# Reading a minibinder's interface with a DUF3173 protein

The target is a DUF3173 domain-containing protein from Bacillota: MKPMVNYKDLIRLGFKEHQARDIIHQAKINLVEQGLPLYNGKRIGVVPVRAVEKIVGFPLLKDGNDSIGKD

The starting binder has 94 residues: SMSREARRVLRRLRRFVRRLAKSPDPDIRDYAELLDGVYRYARRGLRGNREIAEQAIESYKLVIDMGEEMPDPAFKRYAKIDKKVLKVIEKDLQ

A model of the two together, with the target as the first chain:
């Protein structure tokens, strides 16, 4: 249950590398527009997972899906 | 201009970021990366740009919230440090 992700985390979740990098880039743009200027530029490669969920349109955190694959 | 207490707490935050950035744990290094961003904007804001300081405060709150959701219990200790720093920055802005 990691609340932040970078592009390598997205690759581990099954995204292709270019998709992962594009998603992180768009998430940073959205976060800057929301008033979080630390995301402007190349210094930060990790974003809140919620920002990624808004771009891809499905949850990545285990909230309602925490029981998937339970023993 | 920045108060003496705010200068002291920013130096504490900078040293904290440097320590976390050297961790072998990539999750701690990611957290340090976010804190470094907060530090840089807080310093700029408190040196004379209220809008930037307010943005740094909001960023810090988000970073603290993410840290508290991390499974490693060390992040509870980090959150205590971060909340103390945040309170001093908020007070200095008033």

The site combines the target's N-terminal stretch, including Lys2, Pro3 and Met4, with a largely nonpolar patch from Gly35 to Pro48. The binder meets it mainly through helices 2 and 3 and the following loop. All structures and binding effects here are computed, so however plausible, they remain unmeasured.

Each candidate is made from the running best and compared with it. Residues belong to the binder unless assigned to the target.

## 1. Position 70

What happens with lysine in place of Met70, a loop residue resting against target Lys2, Pro3 and Met4?

Predicted affinity falls sharply, and no reliable complex emerges. A positive charge probably suits neither the nonpolar surface nor the neighboring target lysine.

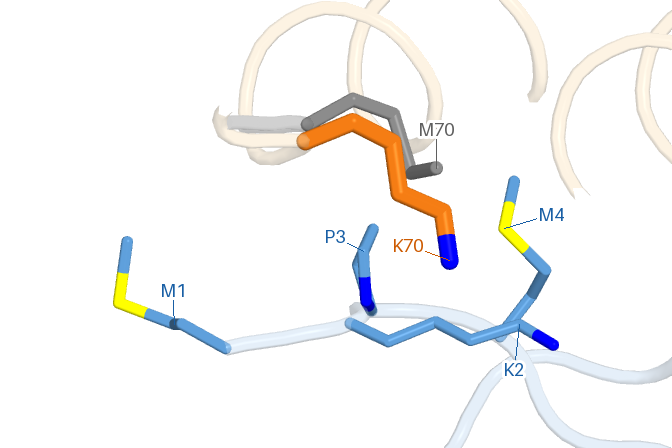
Lysine in place of Met70, overlaid on the earlier pose near target Lys2, Pro3 and Met4, with the old side chain gray, the new orange and the target blue. Each close-up shows one of several predicted models, with close polar atoms joined by dashes; the description keeps to bonds found in a majority of the models.

## 2. Position 37

Gly37, in helix 2, grazes target Leu38 and Ile44. How does arginine fare there?

The predicted effect is strongly negative, leaving the binder's placement uncertain. There may be too little room for a long, charged side chain.

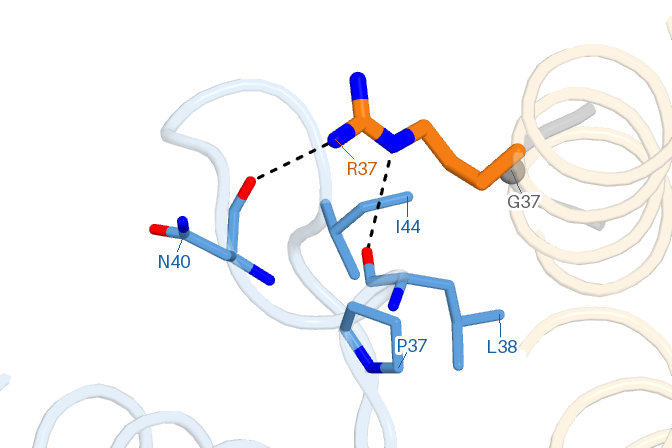
Arginine in place of Gly37, with target Leu38 and Ile44.

## 3. Positions 33, 40 and 69

Glu33 touches target Ile44 and hydrogen-bonds to target Gly45's backbone. Arg40 lies against the like-charged target Arg43, and Glu69 against target Pro3. What follows from arginine, glutamine and aspartate in their respective places?

Predicted affinity falls, with no dependable pose. Arg33 might repel target Arg43, but no swap can be singled out.

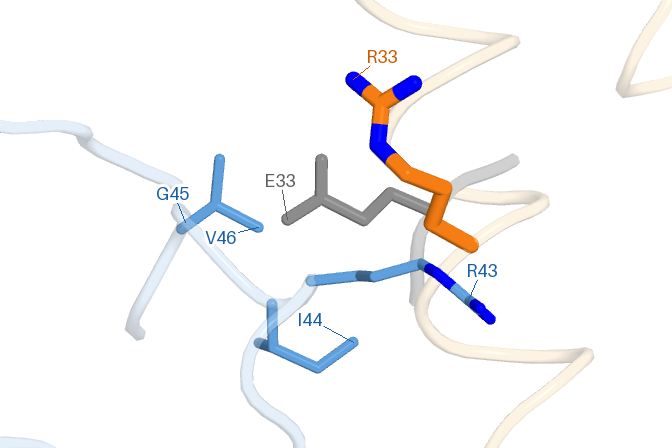
Arginine in place of Glu33, with target Arg43, Ile44 and Gly45.

## 4. Positions 30, 41 and 59

Asp30 forms a salt bridge with target Lys2, near target Asp9 and Val46. Tyr41 contacts target Pro37 and Leu38, hydrogen-bonding to the proline's backbone, while Ser59 skims target Leu36 and Leu38. What if they become histidine, phenylalanine and isoleucine, respectively?

A steep fall in predicted affinity follows, and docking is uncertain. Losing Asp30's charge, losing Tyr41's hydroxyl or crowding position 59 could each contribute.

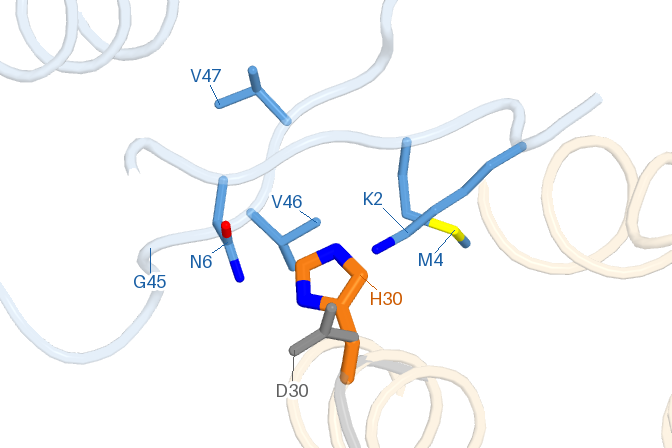
Histidine in place of Asp30, overlaid on the earlier pose near target Lys2, Asn6 and Val46.

## 5. Position 33

What does glutamine do in place of Glu33, the helix 2 residue touching target Ile44 and Gly45?

Predicted affinity rises sharply, making this the running best. Gln33 keeps the packing and the backbone hydrogen bond, and Leu62 now meets target Leu36. A neutral amide probably costs less than a charge to tuck beside a nonpolar side chain.

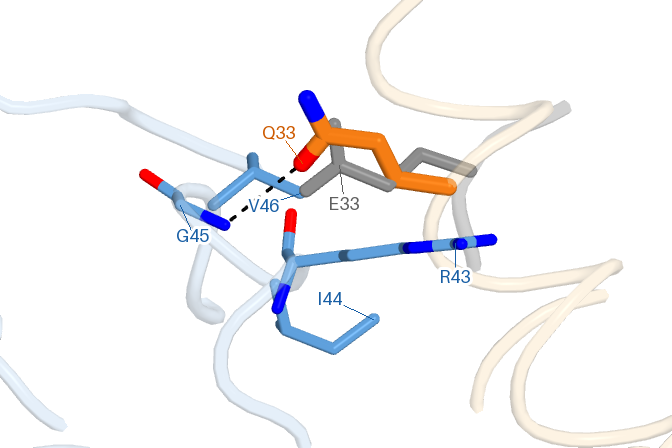
Glutamine in place of Glu33, with target Arg43, Ile44 and Gly45.

## 6. Position 67

Gly67, in helix 3, only brushes target Met4. What comes of alanine there?

The predicted effect is positive, and the swap is carried forward. Ala67 makes no lasting target contact, but Leu34 now reaches target Met4. Alanine favors helices more than glycine does, so it may steady the binding face.

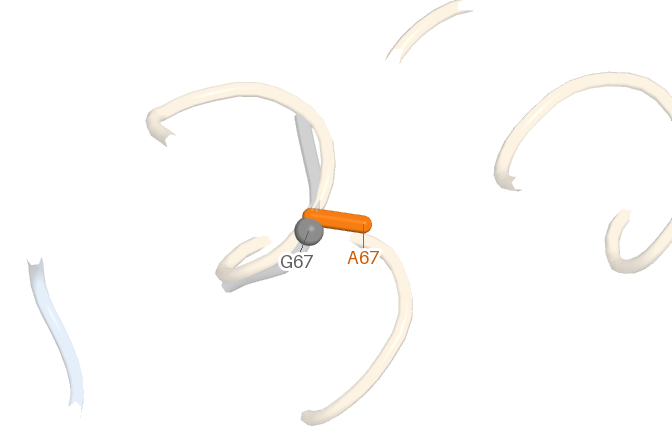
Alanine in place of Gly67, with no target residue close enough to draw.

## 7. Position 70

How does isoleucine fare in place of Met70, against target Lys2, Pro3 and Met4?

Predicted affinity falls a long way, and the model finds no convincing arrangement. With lysine also disfavored, this spot seems to need a side chain both nonpolar and flexible, like methionine's.

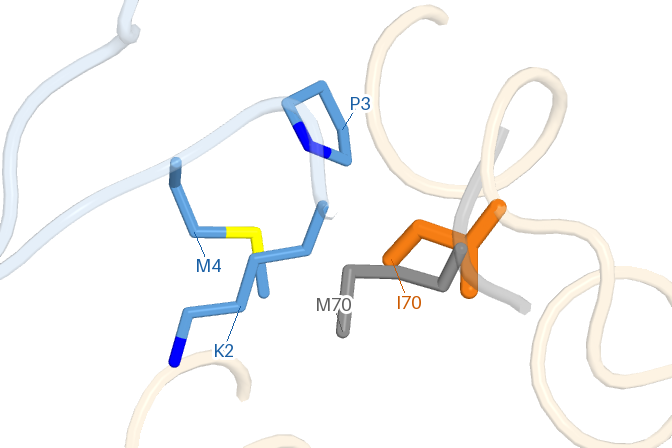
Isoleucine in place of Met70, with target Lys2, Pro3 and Met4.

## 8. Position 18

Arg18, in helix 1, has no regular contact with the target. What about lysine in its place?

Predicted affinity is essentially unchanged, and Arg18 stays. Lysine preserves the charge and likewise sits off the interface.

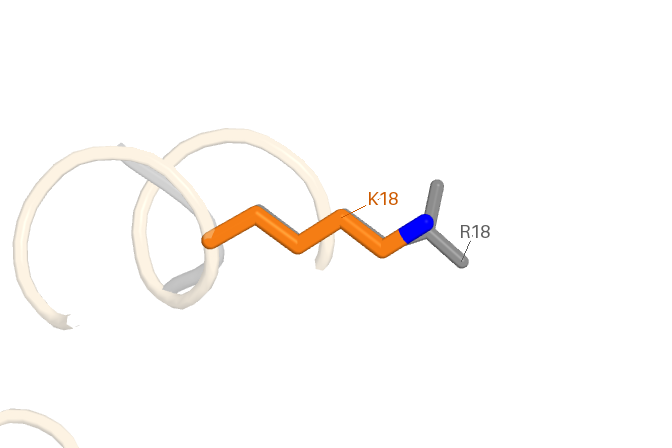
Lysine in place of Arg18, with no target residue within drawing range.

## 9. Positions 27, 33 and 69

Asp27 forms a salt bridge with target Lys2, Gln33 engages target Ileu44 and Gly45, and Glu69 touches target Pro3. What do threonine, glutamate and glycine do in their respective places?

The predicted effect is heavily negative, with no trustworthy pose. Glutamate undoes an earlier gain, and the other swaps remove interacting side chains, but their shares cannot be separated.

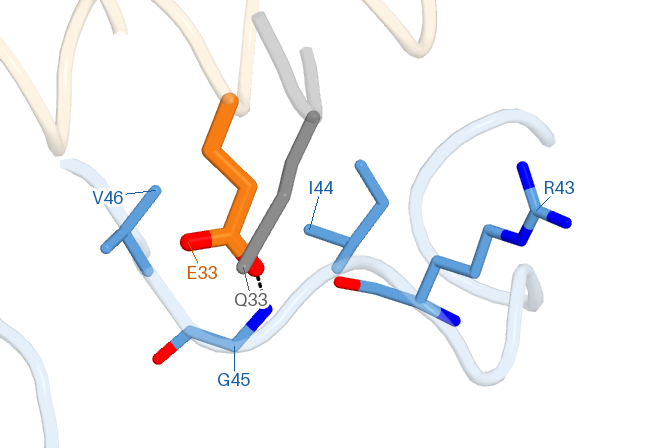
Glutamate in place of Gln33, with target Arg43, Ile44 and Gly45.

## 10. Positions 27, 30 and 34

Along helix 2, Asp27 pairs with target Lys2, Asp30 now hydrogen-bonds to target Asn6 and touches target Val46, and Leu34 nestles against target Met4, Tyr39 and Val46. What if they become alanine, asparagine and isoleucine, respectively?

Predicted affinity falls steeply, and the pose is unresolved. The lost negative charges or isoleucine's different branching could be responsible.

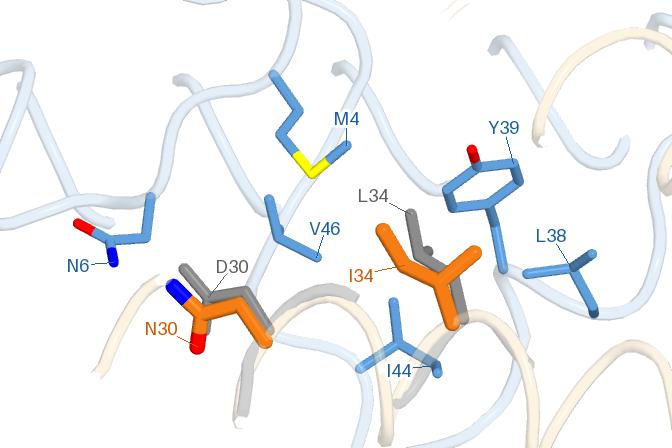
Isoleucine in place of Leu34 and asparagine in place of Asp30, overlaid on the earlier pose near target Met4, Asn6, Tyr39 and Val46.

## 11. Positions 26, 59 and 89

Ser59, in helix 3, lightly touches target Leu36 and Leu38, while Pro26 and Ile89 have no stable target contacts. What follows from serine in place of Pro26, glycine in place of Ser59 and leucine in place of Ile89?

Predicted affinity rises, and all three swaps join the running best. Their own contacts hardly change, but Tyr41 trades its hydrogen bond to target Pro37's backbone for one to target Asn40, and Gln55 reaches target Gly35. The binder may settle differently, though no single swap earns the credit.

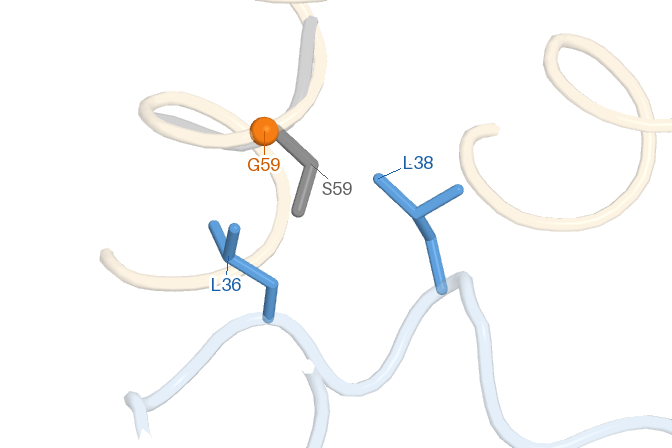
Glycine in place of Ser59, with target Leu36 and Leu38.

## 12. Position 9

Val9, in helix 1, lies off the interface. What happens with alanine in its place?

The predicted effect is neutral, so Val9 remains. Alanine also stays clear of the target, and the fold apparently tolerates it.

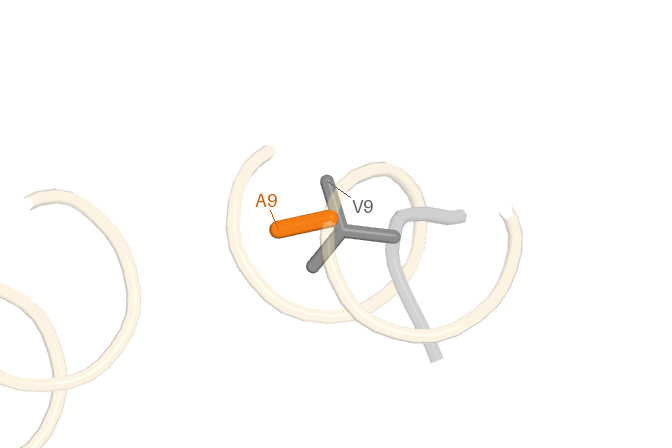
Alanine in place of Val9, with no target residue near enough to show.

## 13. Position 66

Met66, in helix 3, fits against target Pro3, Met4 and Pro48. How does phenylalanine compare?

The predicted effect is negative. Phe66 touches the same residues, while Tyr41 gains packing against target Asn40 and Pro71 loses target Lys2. These contacts explain little, though a rigid ring may fit less comfortably than methionine.

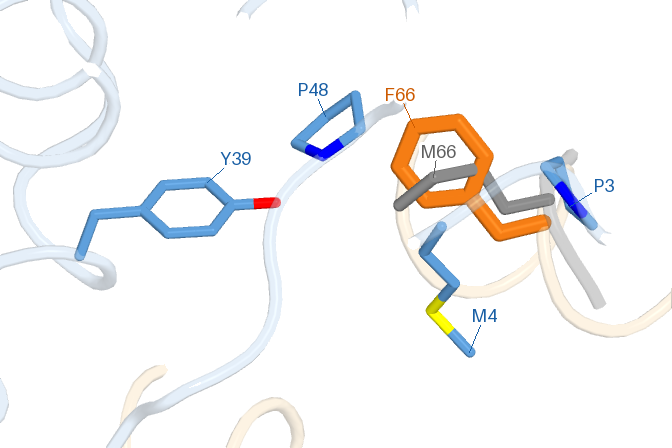
Phenylalanine in place of Met66, with target Pro3, Met4 and Pro48.

## 14. Position 71

Pro71, in the loop, leans on target Met1 and Lys2. What does lysine do in its place?

Predicted affinity holds about level, and proline is retained. Lys71 makes no persistent target contact, suggesting that this packing contributes little.

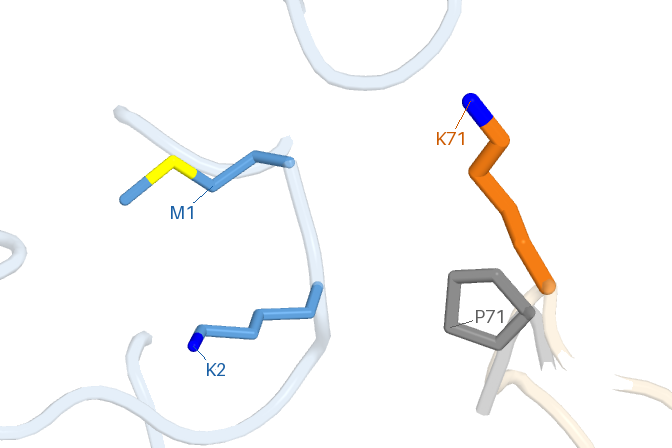
Lysine in place of Pro71, with target Met1 and Lys2.

## 15. Position 71

What about arginine in place of Pro71, beside target Met1 and Lys2?

Predicted affinity barely moves, leaving the running best as it is. Arg71 just brushes target Met1, and Met70 loses target Met4. This edge position probably lets long side chains point into solvent.

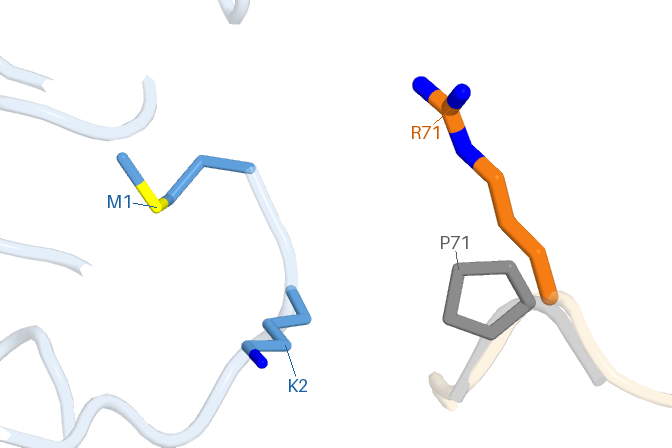
Arginine in place of Pro71, with target Met1 and Lys2.

## 16. Positions 26, 37 and 52

Gly37 skims target Leu38 and Ile44, while Ser26 and Ile52 lack steady contacts. What comes of lysine in place of Ser26, valine in place of Gly37 and leucine in place of Ile52?

Predicted affinity falls greatly, with no credible docking. Crowding at position 37 would fit the arginine result, but the other swaps may contribute.

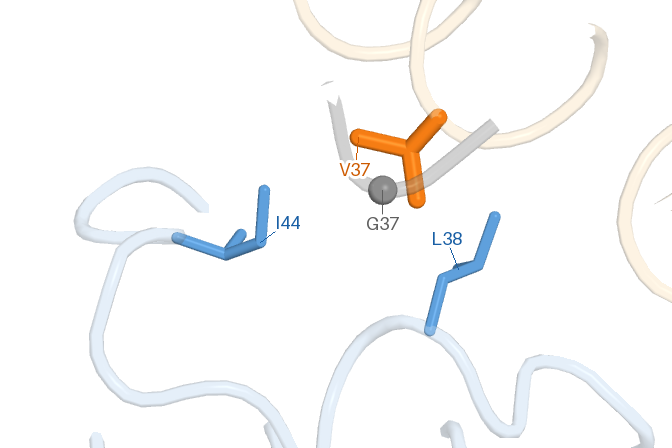
Valine in place of Gly37, with target Leu38 and Ile44.

## 17. Position 31

Tyr31, in helix 2, makes only glancing contact with target Met4. How does isoleucine fare there?

The predicted effect is strongly negative, and the binder's position becomes uncertain. So faint a contact does not explain this; the ring may support the binder's own packing.

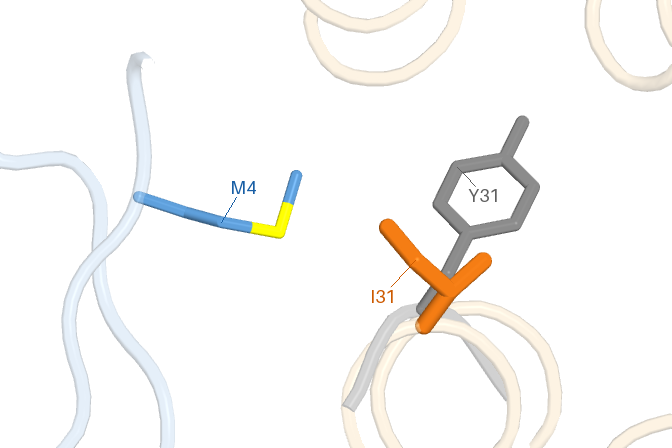
Isoleucine in place of Tyr31, overlaid on the earlier pose near target Met4.

## What the predictions favor

Candidate 11 is the best overall, carrying Ser26, Gln33, Gly59, Ala67 and Leu89. Its modelled interface is confident, and its predicted affinity is far above the start's.

Its sequence is: SMSREARRVLRRLRRFVRRLAKSPDSDIRDYAQLLDGVYRYARRGLRGNREIAEQAIEGYKLVIDMAEEMPDPAFKRYAKIDKKVLKVLEKDLQ

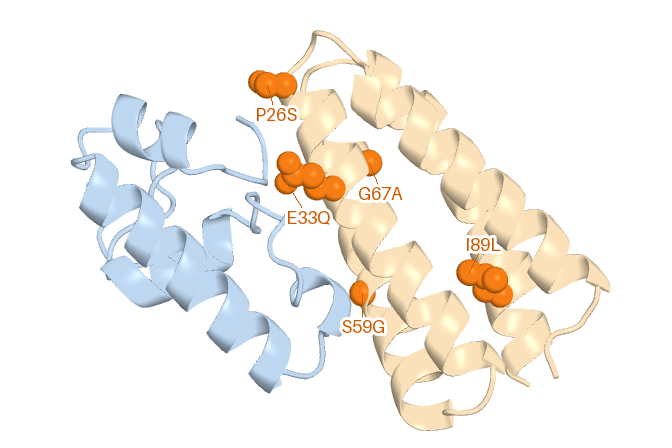
The final complex, with the target pale blue, the binder pale orange and side chains that differ from the start as orange spheres.

The predictions favor flexible, nonpolar methionines at binder positions 66 and 70, covering target Pro3 and Met4. Neutral glutamine at 33 suits target Ile44 and the adjoining backbone. Glycine appears best at 37, alanine beats glycine at 67, and Tyr31 is worth keeping.

Asp27 pairs with target Lys2, Asp30 bonds to target Asn6, Leu34 fills the nonpolar patch around target Tyr39 and Val46, and Tyr41 reaches target Pro37, Leu38 and Asn40. These look important, but they were only changed alongside other residues.

Positions 9, 18 and 71 tolerate the swaps tried. The predictions argue against charge at 33, bulk at 37, an aromatic ring at 66, and lysine or isoleucine at 70.